# A minibinder against a bacterial stress-response A/B barrel protein

The site on this bacterial stress-response A/B barrel domain-containing protein posed a mixed chemical problem. A helical stretch presented glutamates, amides and histidines among its nonpolar residues, beside strands and a loop bearing aliphatic and aromatic side chains. A binder had to cover nonpolar surface while accommodating polar groups that are costly to strip of water.

Target sequence: MSGHIAKLSHQVFFWLKNPDSAEDLEQLLAGIRSLSAIETVRGMHVGVPAATEQRPVIDNSYSASELLFFDSIEDQNTYQNHPLHEQFIAEYSHLWSKVMVFDSISRATENEFGL

Starting binder, 94 residues: SEENLIERLKKAGEEVLKVMAEEQKENFRKVLALFLEAVENGDKEALKNQEGTKAAVERIAKKLGLSPKDSLKMQYYMLAVVGRVFGPPFFVKI

Folding the sequences together gives this model.
């Protein structure tokens, strides 16, 4: 299954300044997808709030989500300083009013999902 | 020295210019020139921290008539320039 477990997940939620703008959403999603070219990114999920069952504990107020996996904190630091990340920030920052970040270190074992 | 500092900032600006989106390059050349001029003329706040750099670029962008969107792009590209010279305090992380 996997002999390698990704150590770090990096999850970012974006709130668009204009949350009803489909054009702004598609631009933001394209920008997030471009980050997959950064060599330390081991995996990526890009999304929008899912149309799952509504529940009080669900916060679906964000516009887009980014989930990245890295092998280490050092690899995320390389990502954060990468020219492509700088370009992402410069070209797309005007689209959002708020971001929220959750970085988590893995507590997974060998027989779990391993990125 | 201040001459060494300006040369380092100019070189970093050229590096950022090479990799930025083509449509931004003309505006950035103008912003960079005026930013270096401000630093050379003693704008200590322009290199103090991220907020200082962004504020200096915002003033320049307004003088150049750039839209708020283009101003913000120039602010972040300049942070990339200053970060190459001054390091982590100027890195933008999300």
């Amino acid at each position: 299954m996997s002999g390698h477990i990704a150590k770090l997940s990096h999850q970012v939620f974006f709130w668009l300044k204009n949350p009803d703008s489909a054009e702004d959403l598609e631009q933001l999603l394209a920008g997030i997808r471009s980050l997959s070219a950064i060599e330390t990114v081991r995996g990526m999920h890009v999304g929008v709030p899912a149309a799952t069952e509504q529940r009080p504990v669900i916060d679906n107020s964000y516009s887009a989500s980014e989930l990245l996996f890295f092998d280490s904190i050092e690899d995320q630091n390389t990502y954060q300083n990468h020219p492509l990340h700088e370009q992402f920030i410069a070209e797309y920052s005007h689209l959002w009013s708020k971001v929220m970040v959750f970085d988590s270190i893995s507590r997974a074992t060998e027989n779990e999902f391993g990125l | 020295s201040e001459e060494n500092l300006i040369e380092r900032l100019k070189k970093a600006g050229e590096e950022v210019l090479k990799v930025m989106a083509e449509e931004q390059k003309e505006n950035f050349r103008k912003v960079l020139a005026l930013f270096l001029e401000a630093v050379e003329n003693g704008d200590k706040e322009a290199l103090k921290n991220q907020e200082g750099t962004k504020a200096a670029v915002e003033r320049i962008a307004k003088k150049l008539g750039l839209s708020p969107k283009d101003s913000l792009k120039m602010q972040y590209y300049m942070l990339a320039v200053v970060g190459r010279v001054f390091g982590p305090p100027f890195f933008v992380k999300i």

All structures were modelled and all binding effects computed from them, with nothing measured.

In the starting model, the binder's fifth helix lay along target residues E86 to H94, and its C-terminal tail, F91 to I94, reached past target Q80 and N81 toward the strands. Each variant was made from, and compared with, the best binder so far, called the working design. Substitutions always refer to the binder.

## The fifth helix and the target's glutamates

Consider first A80N/R84S, which was predicted to worsen binding greatly. Binder A80 had rested against target E86, and binder R84 had formed a salt bridge with the same glutamate. The variant could not be placed reliably on the target. Loss of the charge pair was a plausible cause, though the two substitutions were not separated.

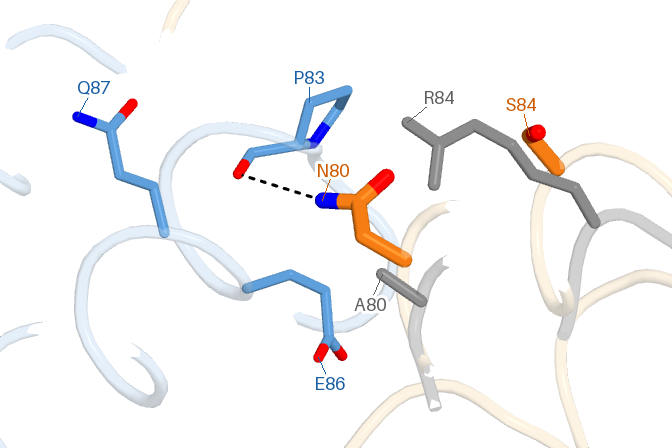
A80N/R84S near target P83, E86 and Q87, with old side chains in gray, new ones in orange and target residues in blue. The close-ups each come from a single predicted structure, whose polar contacts are dashed; some don't hold up in repeat predictions, and the text doesn't count them.

Predicted binding after Y77R was weaker. The tyrosine had covered target A90 and E91 and hydrogen-bonded to E91. Arginine kept the A90 contact and made a salt bridge with E91, while binder Q24 gained a hydrogen bond to that glutamate. The ring's fit against E91 was apparently worth more than an added charge pair.

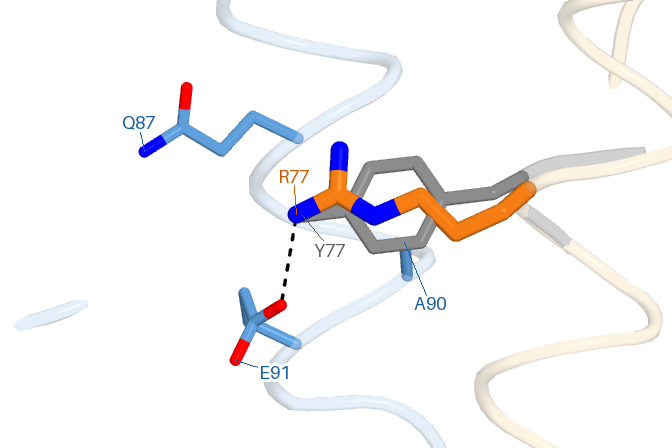
Y77R beside target Q87, A90 and E91.

The K73P/K93L variant showed sharply reduced computed binding. Binder K73 had lain against target E91 and formed a salt bridge with it, whereas proline only grazed target A90. Packing was also lost between binder K69 and target H94, and between binder Y77 and target E91, as might happen if proline distorted the helix. In the tail, leucine met target Q80 as lysine had.

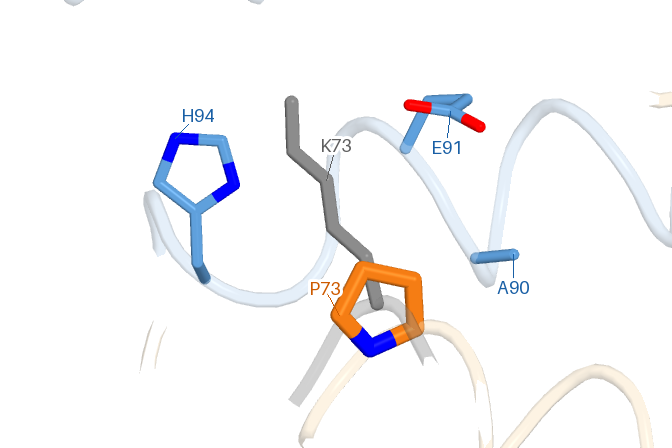
K73P beside target A90, E91 and H94.

With K93L alone, affinity was expected to stay about where it was. The contact with target Q80 persisted, and binder I94 gained a backbone hydrogen bond to target H85 without evident benefit. The lysine's charge therefore seemed dispensable, which pointed to K73P as the main liability in the previous pair. K93L was not carried forward.

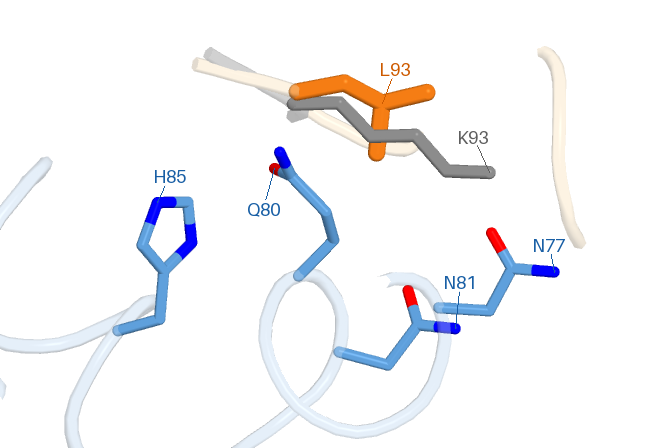
K93L among target N77, Q80, N81 and H85.

## The surface around target I89

The next entry was A80M/I94M, and its computed verdict was strongly destabilizing for binding. Binder I94 had nestled against target F14, I89 and W96, with backbone hydrogen bonds to target H10 and Q80, while binder A80 had touched target E86. Methionine is nonpolar but longer and more flexible than either residue. No dependable bound arrangement emerged to show whether one or both fitted poorly.

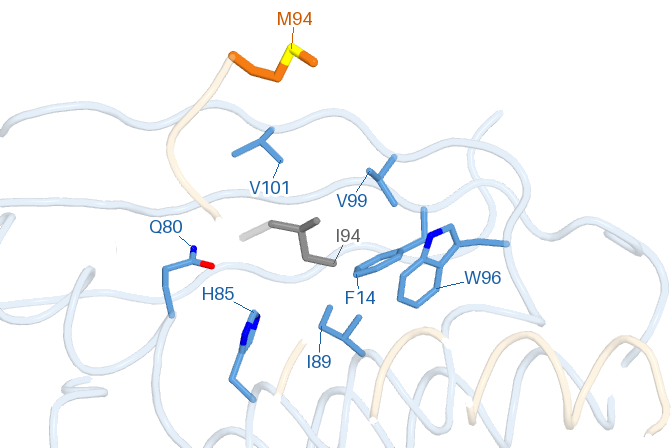
I94M, with the variant laid onto the earlier design's pose, near target F14, I89 and W96.

For binding the target, V19E/I94V was predicted to be inferior to the working design. Binder V19 had only brushed target Q87, and the glutamate now lay against target P83. Valine at binder position 94 preserved the backbone hydrogen bonds and the contact with target I89 but, being one carbon smaller, missed F14 and W96. That lost burial was a reasonable explanation, although the new charge could also have contributed.

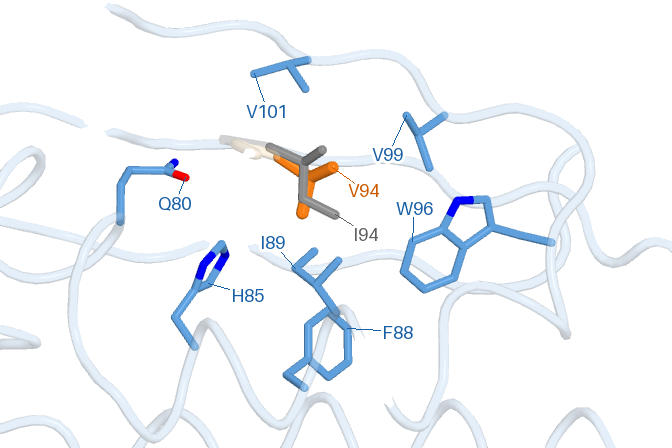
I94V among target Q80, H85, I89 and W96.

Next came Y76T, which worsened modelled binding severely. Binder Y76 had spanned target I89, A90 and S93. Threonine instead met target P83, L84 and Q87, hydrogen-bonding to the last, so the binder had shifted along the site. Binder L72 lost target H94, and binder Y77 no longer lay against target E91. The large ring probably helped hold the helix in register.

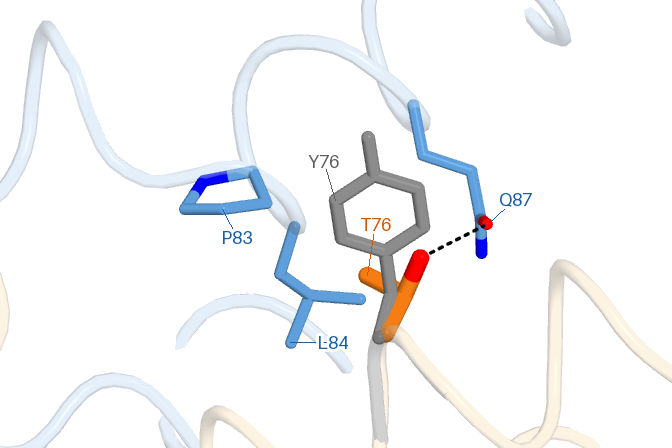
Y76T, with the old binder laid onto the new pose, near target P83, L84 and Q87.

Binding after L72R/Y76R was predicted to be far weaker. Binder L72 had leaned on target H94, next to the patch under binder Y76, and the variant had no convincing position on the target. Both substitutions put charge where uncharged side chains had packed, presumably at a cost in desolvation, but their shares could not be assigned.

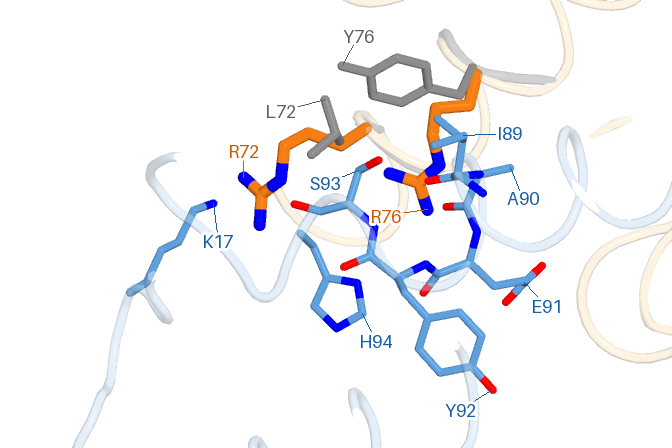
L72R/Y76R, with the variant laid onto the earlier design's pose, near target I89, A90, S93 and H94.

The A80V/I94V variant showed greatly reduced binding in the prediction. Its placement was too uncertain to say what became of the alanine's contact with target E86 or the isoleucine's with target F14, I89 and W96. The earlier pair containing I94V had suffered less, hinting that valine, a modest helix former, added a penalty at binder position 80.

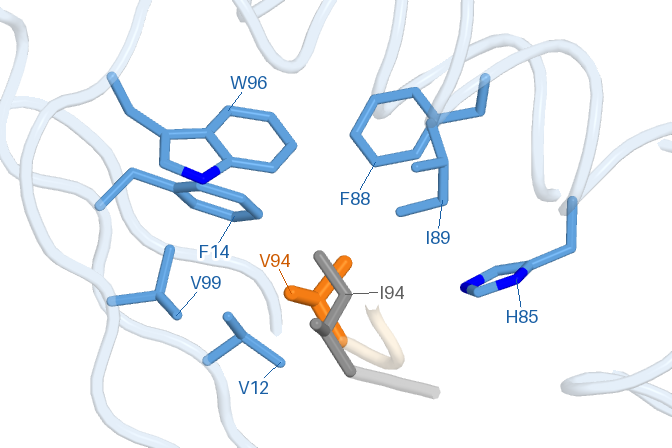
I94V near target V12, F14, I89 and W96.

With Y76I, affinity was expected to decrease. Isoleucine held on to target I89 and A90 but did not reach S93 as tyrosine had. The penalty was milder than with threonine, suggesting that a nonpolar side chain could do part of the job, while the full patch called for tyrosine's length and flat face.

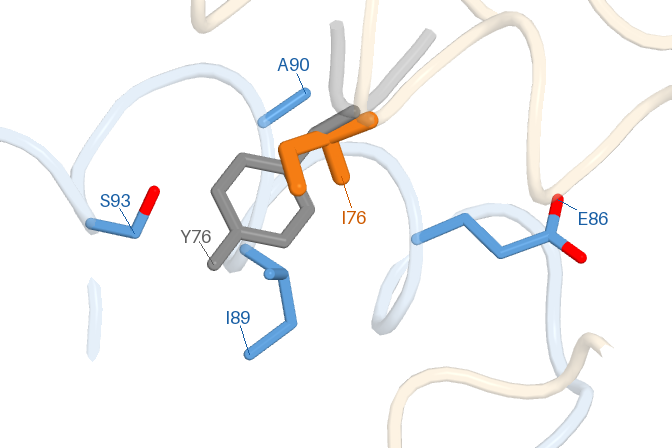
Y76I beside target E86, I89, A90 and S93.

## The tail and the target's amide side chains

For the Q24H/K93L entry, the predicted verdict was destabilizing for binding. Binder Q24 had scarcely reached target E91, and histidine now hydrogen-bonded to it, while binder E23 no longer sat near that like charge. Leucine kept target Q80, and the tail again gained its backbone bond to target H85. Since K93L alone had been neutral, Q24H was the likely cause, but the contacts did not explain why.

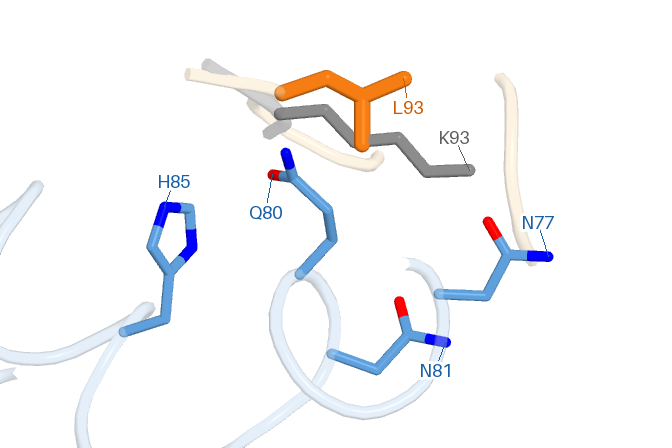
K93L near target N77, Q80, N81 and H85.

As a binder, K93R/I94Y was computed to be far inferior to the working design. The original residues had contacted target Q80 and the nonpolar group of F14, I89 and W96, but the variant yielded no trustworthy complex. Arginine conserved the charge, so a bulky, polar-tipped tyrosine in place of isoleucine seemed the greater disturbance, though neither was tested alone.

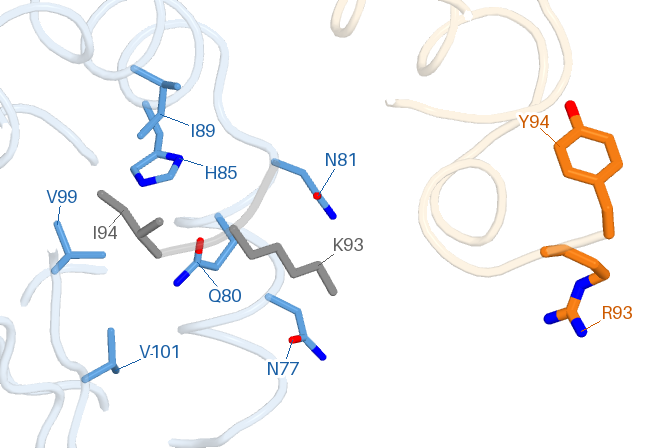
K93R/I94Y, with the variant laid onto the earlier design's pose, near target Q80, H85, I89 and V99.

Consider next F91Y/K93D, which was predicted to weaken binding drastically. Binder F91 and K93 had rested on target N81 and Q80, respectively, and the model could not settle on a bound position for the variant. An added hydroxyl and a short carboxylate may together have made the tail harder to bury against those amides.

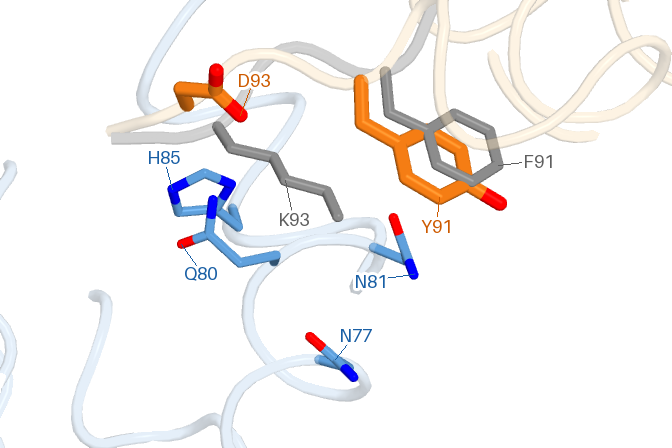
F91Y/K93D beside target N77, Q80, N81 and H85.

Predicted binding after K93F was stronger, and this variant became the working design. Phenylalanine lay against target Q80, as lysine had. Hydrogen bonds appeared from binder Q24 to target E91 and from the binder I94 backbone to target H85, but each had arisen earlier in a variant that was no better. Because leucine had been neutral here, the benefit plausibly came from a flat aromatic face against the glutamine, beyond simple hydrophobicity.

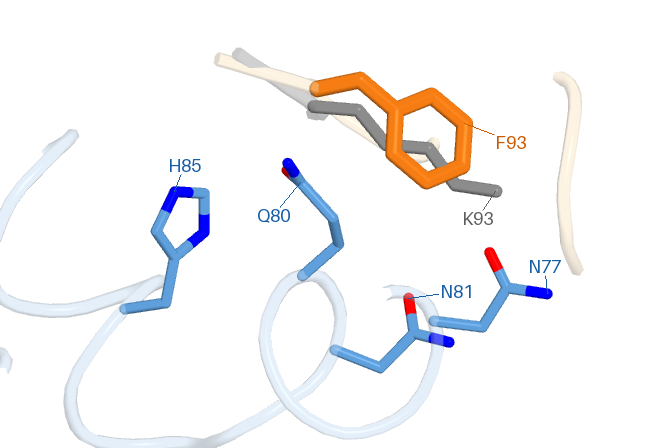
K93F among target N77, Q80, N81 and H85.

## The flanks and center of the helical face

The V19I/L72I variant showed improved computed binding, and both substitutions joined K93F in the working design. Binder V19 had by then been resting on target P83; isoleucine kept that contact, extended to E86 and made a backbone hydrogen bond to Q87. At binder position 72, isoleucine added target S93 to the existing H94 contact.

Elsewhere, binder F93 reached target N81 and binder I94 reached target V12, while binder A80 eased away from target E86. The pattern suggested a slight reseating of the whole interface, for which neither substitution could be credited alone.

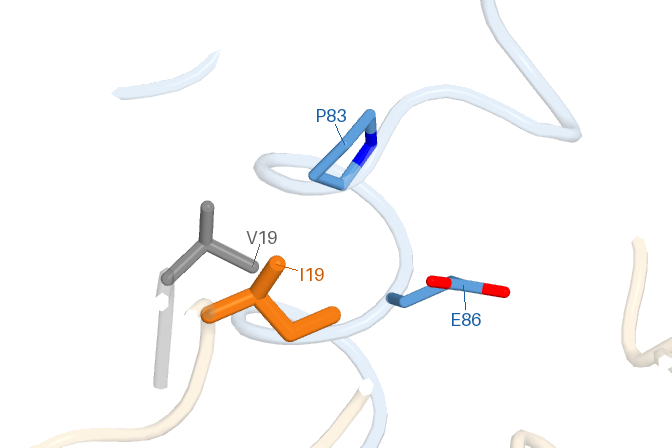
V19I beside target P83 and E86.

With Y77P, affinity was expected to fall steeply. The substitution removed the ring that had covered target A90 and E91 and the hydroxyl that could bond to E91, and no reliable complex was obtained. Proline also lacks the backbone NH used in helical hydrogen bonding, which may explain why it cost more than arginine had.

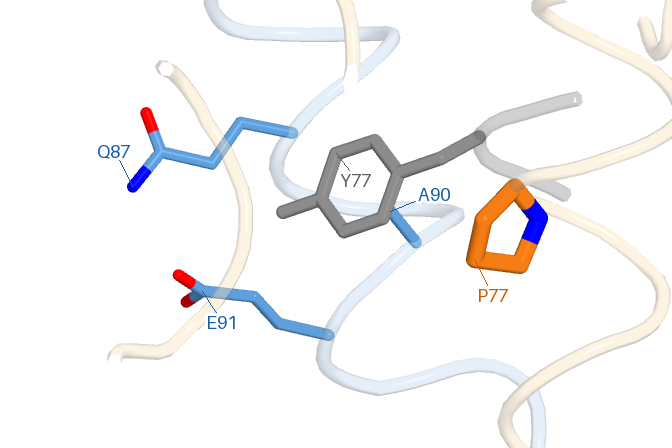
Y77P beside target Q87, A90 and E91.

The A80Y/I94V entry was computed to be destabilizing for binding. Where alanine had hardly met target E86, tyrosine lay against it and hydrogen-bonded to its backbone, so a large residue could be accommodated here. Valine kept the tail's backbone bonds and target F14 and I89, but lost V12 and W96. Binder K73 and F93 also lost target A90 and N81, respectively. These losses apparently outweighed the tyrosine's new contacts.

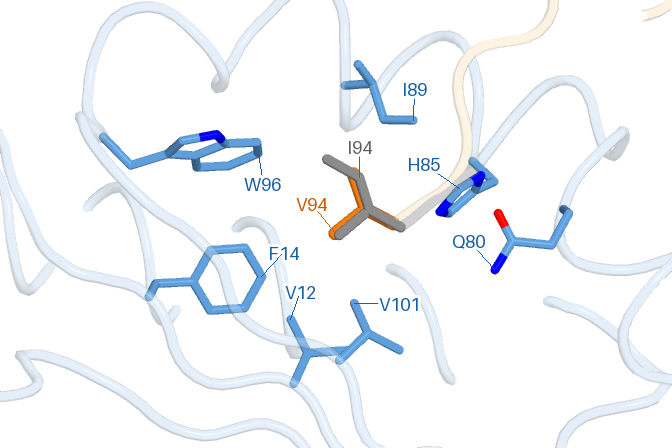
I94V among target V12, F14, I89 and W96.

In predicted binding, Y76L/F91W was far inferior to the working design. Leucine, like isoleucine before it, covered target I89 and A90 but missed S93, while tryptophan met target N81 as phenylalanine had. Binder A80 regained target E86, but binder Q24 lost its hold on target E91 and binder K73 lost target A90. The shorter side chain at position 76 fitted the earlier pattern, though the larger tail ring may have shared the blame.

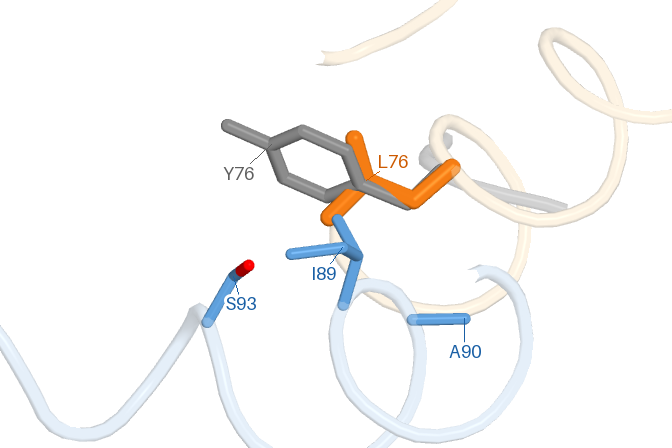
Y76L beside target I89, A90 and S93.

Then came F91Y/I94V, which worsened modelled binding. Tyrosine only skimmed target N81, where phenylalanine had packed. Valine retained the backbone hydrogen bonds and target I89 but gave up V12, F14 and W96, and binder K73 and F93 again lost target A90 and N81. Backbone bonding alone seemed unable to compensate for a more loosely packed tail.

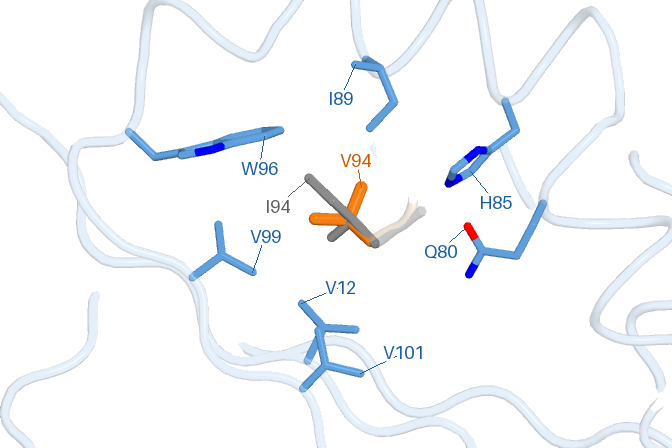
I94V near target V12, H85, I89 and W96.

## The interface as a whole

The best design carried V19I/L72I/K93F. It was predicted to bind far better than the starting binder, and its interface was modelled with confidence.

Final sequence: SEENLIERLKKAGEEVLKIMAEEQKENFRKVLALFLEAVENGDKEALKNQEGTKAAVERIAKKLGLSPKDSIKMQYYMLAVVGRVFGPPFFVFI

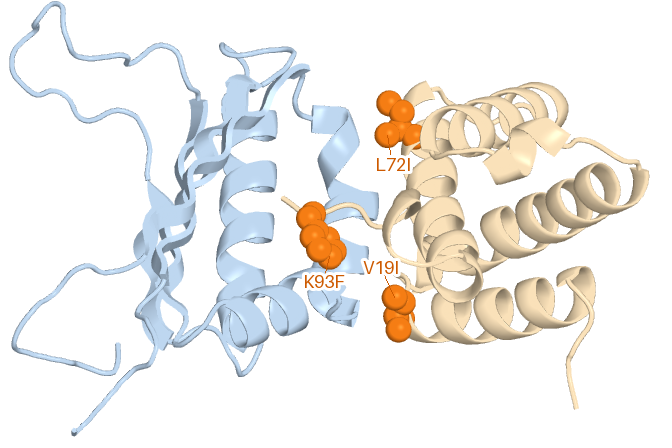
The whole final complex, with the target in pale blue, the binder in pale orange and side chains that differ from the start as orange spheres.

The predictions favored a binder that combined an intact helix with a closely packed tail. On the helix, binder Y76 spanned target I89, A90 and S93, and binder Y77 covered target A90 and E91; no replacement tried matched tyrosine at either position. Binder K73 and R84 supplied positive partners for target E91 and E86. On the flanks, isoleucines at binder positions 19 and 72 were favored as a pair.

In the tail, the predictions favored phenylalanine at position 93 against target Q80 and N81, with binder F91 retained beside it. Isoleucine at position 94 reached target V12, F14, I89 and W96 while its backbone bonded to H10, Q80 and H85. Every variant that altered binder A80, F91 or I94 fared worse, although each also carried a second substitution.

The predictions argued against proline in the contact helix, shorter or charged replacements for its tyrosines, and trimming or enlarging the terminal isoleucine. An extra hydrogen bond or salt bridge to target E91 did not by itself improve computed binding, and the gains came with nonpolar side chains that appeared to fit the target's surface more closely.